# Fitting a helical minibinder to PncC

The chemical problem at this site is how to cover a patch of mostly small or aliphatic side chains while accommodating the charges and exposed backbone around it. The target was nicotinamide-nucleotide amidohydrolase PncC from Cloacibacillus, and the binder was a 68-residue minibinder.

Target sequence: MTGKLDVLAAGVIKNFRDRGLSLSLAESCTGGMISAALTGIPGASDIFWGSAVTYINSAKENILGVSPSTLEKHGAVSEECAREMAEGSRRIYGADIAMSVTGIAGPGGGSDEKPVGTVWFGFSSEKGTEAFCCRFDGGRDDIRRRTTERVLSCLIEKCAAAEGRGGVLK

Starting binder: GRRREEEEEEDEQKLKVIESLLEMIIDAIKEHLKEGEDEEDDEELLETIKEFIEDILELLEEILKRRR

Predicted complex (target, then binder):
Amino acid sequence: MTGKLDVLAAGVIKNFRDRGLSLSLAESCTGGMISAALTGIPGASDIFWGSAVTYINSAKENILGVSPSTLEKHGAVSEECAREMAEGSRRIYGADIAMSVTGIAGPGGGSDEKPVGTVWFGFSSEKGTEAFCCRFDGGRDDIRRRTTERVLSCLIEKCAAAEGRGGVLK
Amino acid sequence: GRRREEEEEEDEQKLKVIESLLEMIIDAIKEHLKEGEDEEDDEELLETIKEFIEDILELLEEILKRRR
């Protein structure tokens, strides 16, 4: 396994296993790509407990518990929605850590305020929930791939940051 | 005081991320060497390593600019 996604996914699994942590996901624009990258690595089931691919708004509401008012007021591609998606995934799977993605992979669906390539990421742990936004260039496949890479690298970064503090993630 | 302490913590966390990325590069090389190799796998691994090194350099540049 020599591609960047393969190396990142293997790193996530190793880091989570070494720390006794479990992971779940909430995907939208990536359509399951992040889950597939992880499950492609032998031993993923040691730490990866599952994911929900909630592509339409009613799925985000019904499966992950995203508030209807959040979807109405802020839309699916928003800080608020990403937070709730991550919290919902963490709760439903009973994982230590959950991450979510919701974004506009294109070629359509963008606006001046949320252009194509806008992706919100949620991160939920015992300590609370964070969110951040990226703007990716390129086509639909590029945006989906870069979103996948960013989730995996974020998980690595969070594990690395926690090492000196006795498992800040947990 | 407190702002300076926060910047030092941020730099330390960046250094830990750099260490983790280096360990991942080493692990990927070790796994590649255990498996049979061909030119396509070698080229893909080299591109992967280059991307990680670029990430590492960006983190180092952020640290070094703060210390100037």

Every structure and every effect on binding described here came from a computational prediction, and none was measured.

At the start, binder helix 1 laid M24 against target V7, L8, G11 and I156, with A28 also on V7. Binder Q13, K16 and V17 met target A161, A160 and E157, respectively. Helix 2 covered the target's N-terminal stretch, from T2 to L8. In each round, a script made edits to the current lead, meaning the best design so far.

## Round 1: E9K + L45H + D55E

With E9K + L45H + D55E, the binder was predicted to hold the target far less firmly, and the starting design stayed. Binder E9 and D55 had formed salt bridges with target R165 and K4, while L45 rested on target T2. The variant could not be placed reliably, so its contacts are unknown. A lysine facing an arginine might have been repelled, but any of the edits could have contributed.

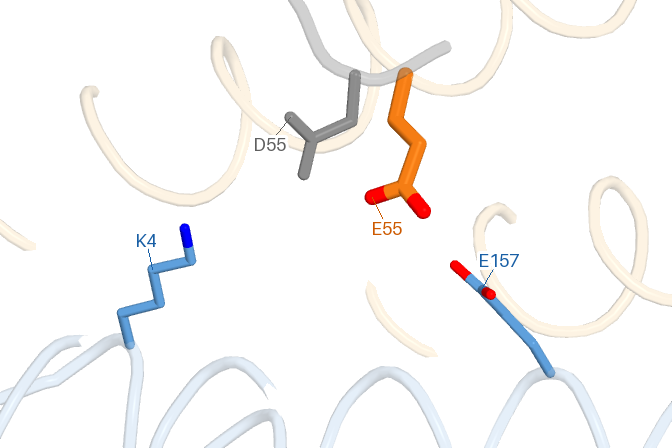
D55E beside target K4 and E157, with the old side chain in gray, the new one in orange and target residues in blue. Each close-up shows one of several predicted models, with close polar atoms joined by dashes; some don't hold up in repeat predictions, and the text doesn't count them.

## Round 2: S20I + M24I

Given S20I + M24I, the model expected greatly improved binding, and this became the current lead. Binder S20 had only grazed target N15, I156 and A160, whereas isoleucine packed against I156 and A160. Binder I24 kept methionine's contacts with target V7, G11 and I156 but gave up L8, and binder D41 picked up target T2. The pair probably covered the nonpolar patch better, with two isoleucines one helical turn apart.

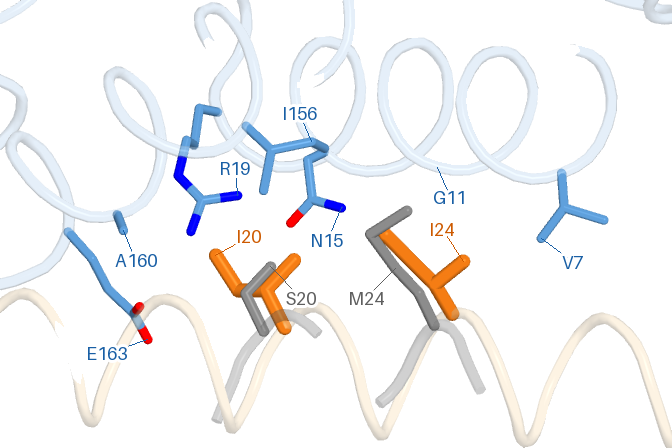
M24I and S20I among target V7, G11, N15, I156 and A160.

## Round 3: V17T + L21Y + F52L

For V17T + L21Y + F52L, predicted binding was about level with the current lead, so the edits were dropped. Binder T17 sat on target E157 as valine had. Y21 reached target I156, where leucine had made no steady contact, but L52 only brushed target K4, V7 and L8, which phenylalanine had covered. A gain and a loss may have cancelled.

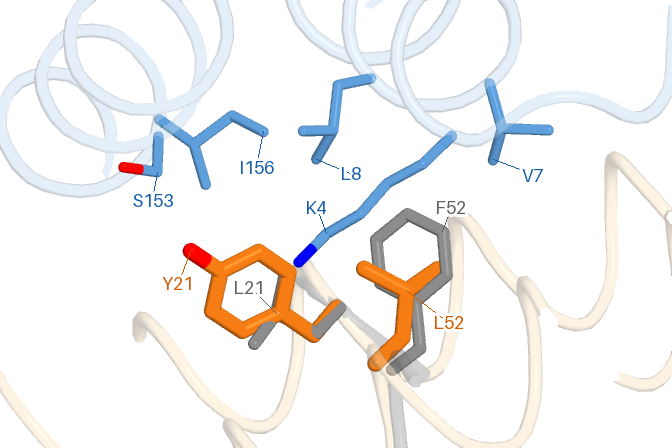
F52L and L21Y with target K4, V7, L8, S153 and I156.

## Round 4: Q13T + V17T + F52L

With Q13T + V17T + F52L, the modelled binder held the target more firmly, and all three edits were carried forward. Binder Q13 had by now only a glancing contact, while T13 packed against target A160 and A161. T17 eased off target E157, L52 settled on target L8 alone, and binder K16 gained target E163.

Round 3 shared two of these edits, so the difference lay in adding Q13T, omitting L21Y, or both. Threonine's short, methyl-bearing side chain plausibly suited a pair of alanines.

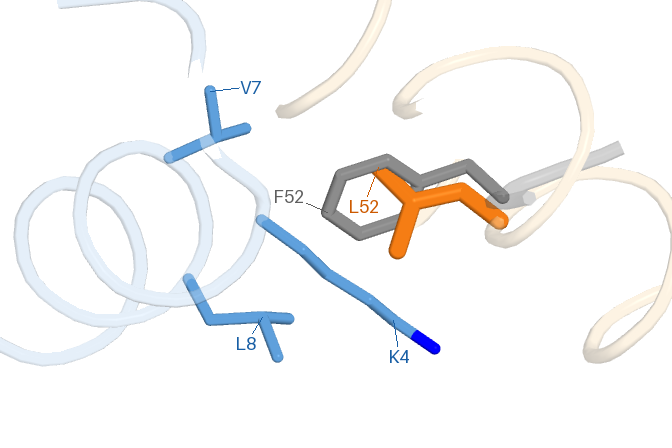
F52L next to target K4, V7 and L8.

## Round 5: E31A + D38G + L60M

Given E31A + D38G + L60M, expected binding was essentially unaltered, and the current lead stood. These binder positions, in helix 1, the loop and helix 2, made no lasting target contact before or after. A new salt bridge from binder K16 to target E163 brought no evident benefit.

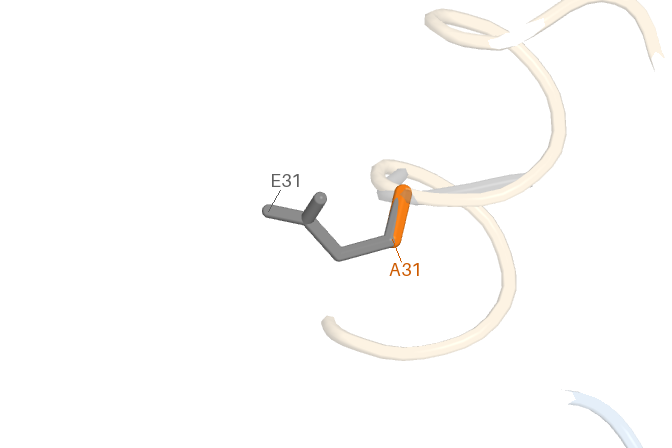
E31A, with no target residue near enough to draw.

## Round 6: T17P + D55N

The prediction for T17P + D55N was a large loss relative to the current lead. Binder T17 had lightly touched target I156, E157 and A160, and D55 had paired with target K4. No dependable bound arrangement emerged for the variant. Proline lacks the backbone NH that a helix needs, so it may have distorted helix 1, although asparagine also removed a charge.

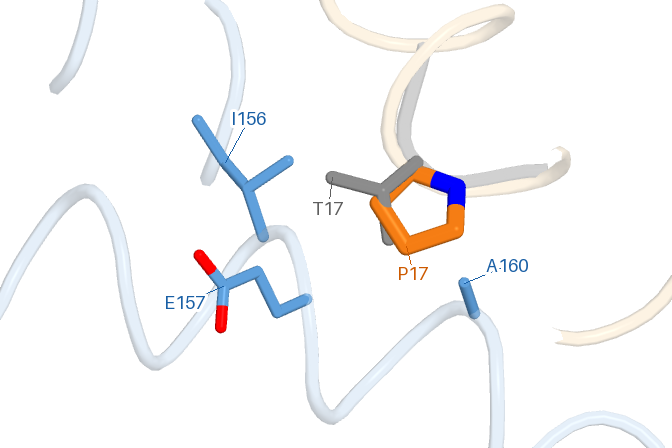
T17P near target I156, E157 and A160.

## Round 7: I20D + E44L

With I20D + E44L, the computed hold on the target was much weaker, and the pair was discarded. Binder D20 only skimmed target I156 and A160, where isoleucine had packed. L44 still lay on target T2 and G3 but lost glutamate's hydrogen bond to T2. Binder T13 and K16 also lost target A160 and E163, respectively. A carboxylate is costly to strip of water against a nonpolar surface, which could explain part of the drop.

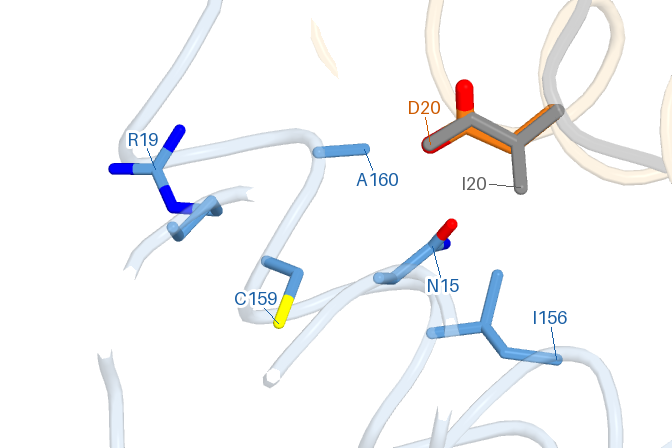
I20D with target N15, R19, I156, C159 and A160.

## Round 8: T17V + L45T + T48Y

Given T17V + L45T + T48Y, the model expected sharply diminished binding and could not place the binder with confidence. T17V restored the starting residue, and L45T shortened the side chain on target T2. Binder T48 had hydrogen-bonded to the backbone of target T2 and K4 while nestling against G3, K4 and V7. Tyrosine carries its hydroxyl much farther out and probably could not reproduce that fit, though it was never tested alone.

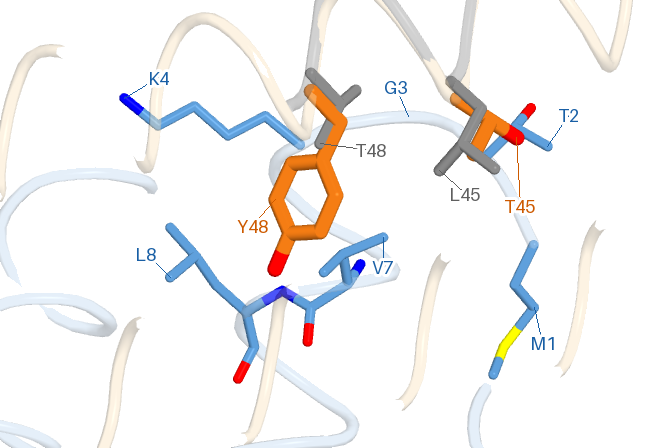
T48Y and L45T laid onto the earlier design's pose, beside target M1, T2, G3, K4, V7 and L8.

## Round 9: A28L + E44Y

Predicted binding for A28L + E44Y fell far below the current lead. Binder A28 had sat against target V7, and E44 had hydrogen-bonded to target T2. The variant's placement was too uncertain to read contacts from. Both edits added bulk where the chains already met, so crowding is one possible cause.

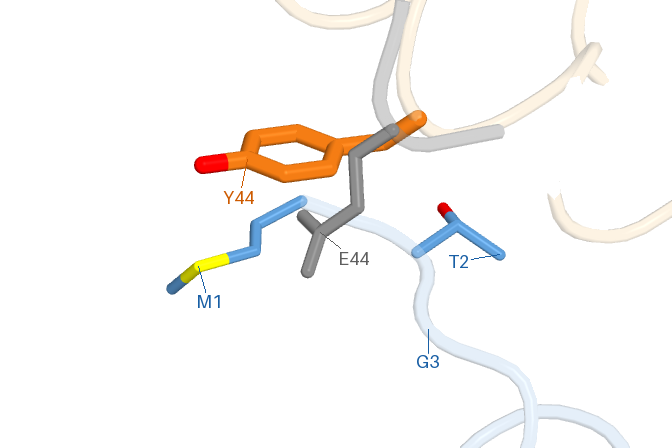
E44Y alongside target M1, T2 and G3.

## Round 10: K16L + E44Y + E51W

With K16L + E44Y + E51W, the binder was predicted to grip far less firmly, and the current lead remained. Binder L16 kept target A160 but lost E163. Y44 touched target T2 without the hydrogen bond or the G3 contact, and W51 lay on target K4 without the salt bridge. Packing alone apparently did not replace what the charged side chains had offered at these polar edges.

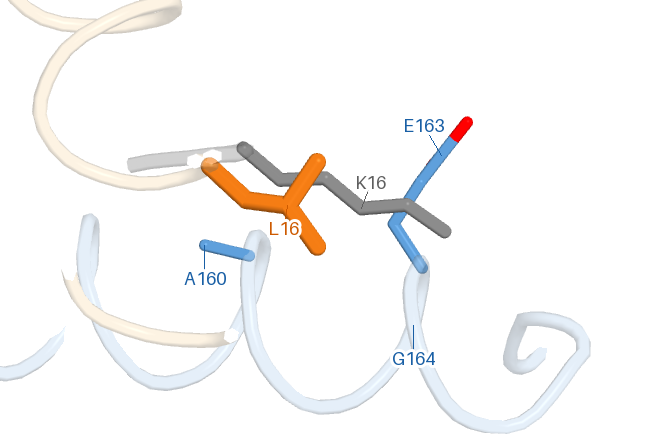
K16L beside target A160, E163 and G164.

## Round 11: I20S + I24M + D38S

Given I20S + I24M + D38S, expected binding was diminished, so both isoleucines stayed. This reversed round 2 and added a loop edit that made no steady target contact. Binder M24 regained target L8, but S20 hardly reached target N15 and I156. Binder T13 also lost target A160, and L52 lost target L8. The result supported the isoleucine pair without separating its members.

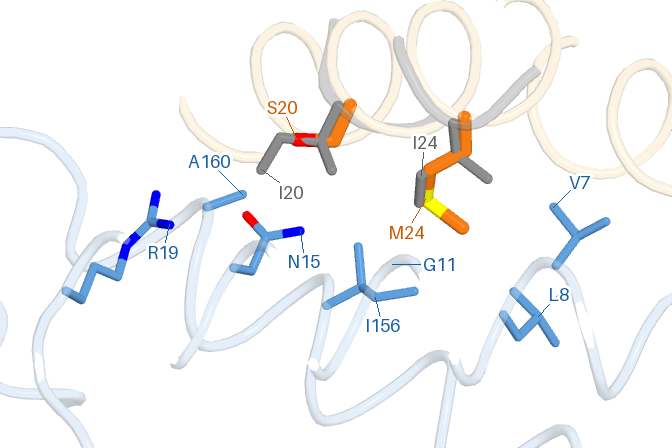
I24M and I20S amid target V7, L8, G11, N15, I156 and A160.

## Round 12: I24S + E44Q

For I24S + E44Q, the computed result was a loss in binding relative to the current lead. Binder Q44 preserved glutamate's hydrogen bond and packing, whereas S24 lost target I156 and scarcely met V7 and G11. New contacts elsewhere, including a salt bridge from binder D27 to target K14, did not compensate. Lost nonpolar packing seems the likelier cause, though the charge at binder position 44 may also have mattered.

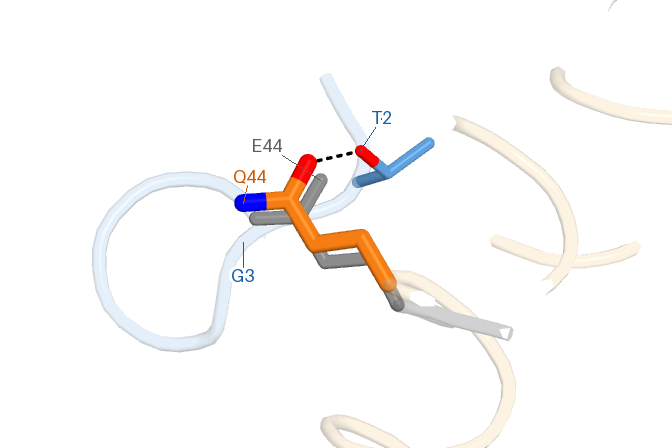
E44Q with target T2 and G3.

## Round 13: T13N + I20S + L21Y

With T13N + I20S + L21Y, the modelled binder held on less firmly, and nothing was kept. Binder N13 retained target A161 but not A160. S20 traded isoleucine's packing for a hydrogen bond to target N15, and Y21 leaned on target I156. Binder E9 regained its salt bridge to target R165, while K16 and L52 lost target E163 and L8. The added contacts were seemingly a poor exchange for the nonpolar cover around A160.

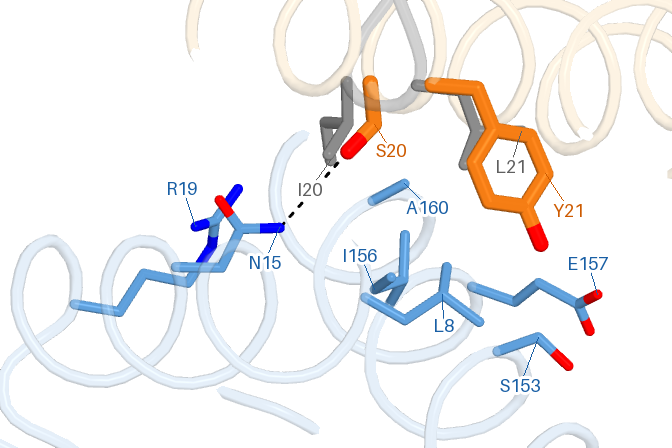
I20S and L21Y near target L8, N15, S153, I156 and A160.

## Round 14: L21Y + D55M

Given L21Y + D55M, the model expected roughly unaltered binding, and the current lead was retained. Binder Y21 again packed against target I156, while M55 only grazed target K4 and S153. Removing aspartate cost the salt bridge to K4 but also took a negative charge away from target E149. Either that bridge was worth little on balance, or tyrosine made up for it.

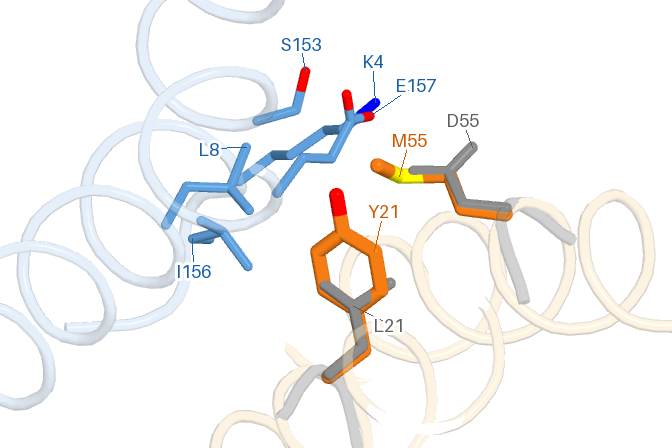
L21Y and D55M with target K4, L8, S153, I156 and E157.

## Round 15: E35D + E44F

Predicted binding for E35D + E44F came out below the current lead. At binder position 35, only a faint contact with target M1 disappeared. F44 stayed on target T2 but lost the hydrogen bond and the G3 contact, and binder K16 came off target E163. Since E35 was so peripheral, E44F is the more plausible cause.

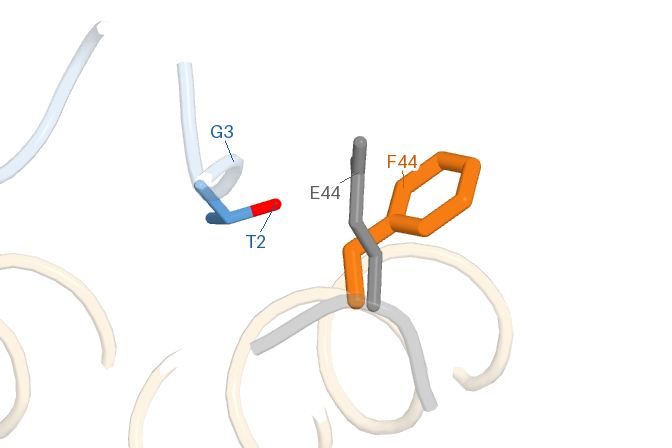
E44F next to target T2 and G3.

## Round 16: L45G + E51D

With L45G + E51D, the predicted hold was far weaker, and neither edit was kept. Binder G45 all but lost target T2, the shorter D51 touched target K4 without a salt bridge, and binder K16 lost target E163. Glycine may also have loosened helix 2, but these effects could not be separated.

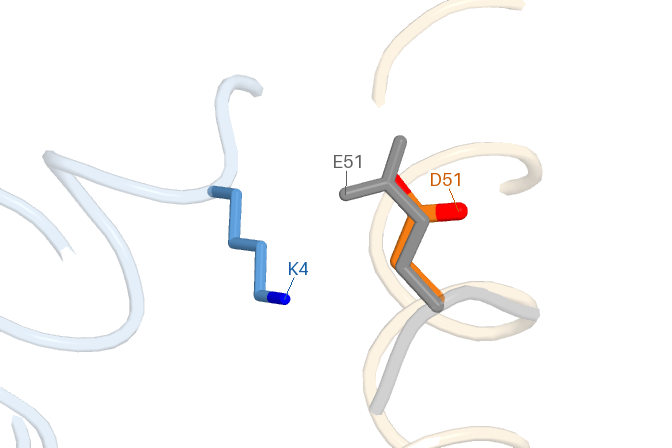
E51D beside target K4.

## What the predictions favor

The best design came from round 4 and carried Q13T + V17T + S20I + M24I + F52L. Its predicted binding was far better than that of the start, and its interface was modelled confidently.

Final binder: GRRREEEEEEDETKLKTIEILLEIIIDAIKEHLKEGEDEEDDEELLETIKELIEDILELLEEILKRRR

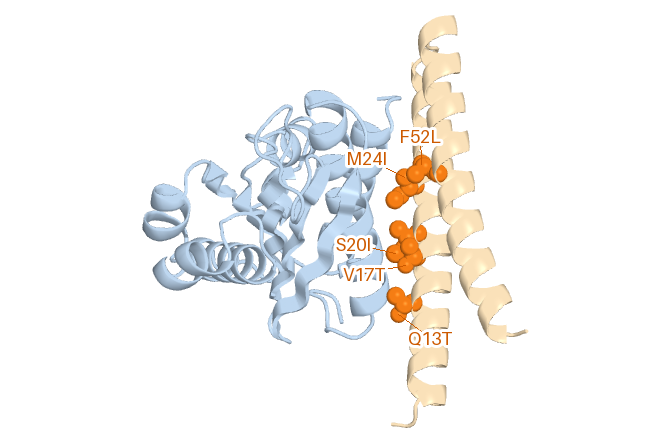
The whole final complex, with the target in pale blue, the binder in pale orange and side chains that differ from the start as orange spheres.

On binder helix 1, the predictions favor isoleucines at 20 and 24 to cover target V7, G11, I156 and A160. They were flanked by a compact T13 on target A160 and A161, K16 reaching target E163, and a small A28 on target V7.

On helix 2, they favor keeping the close fit to the target's N-terminus, though this evidence came from combined edits. That means a hydrogen-bonding glutamate at 44 and leucine at 45 for target T2, threonine at 48 for the target backbone, and glutamate at 51, long enough to pair with target K4. Binder positions 21, 52 and 55 looked more tolerant in some combinations.

The predictions argue against serine or aspartate at binder position 20, serine at 24, and proline or glycine in the contacting helices. Variants with more bulk at 28 or 48, or with large hydrophobic side chains replacing the glutamates at 44 and 51, also fared poorly.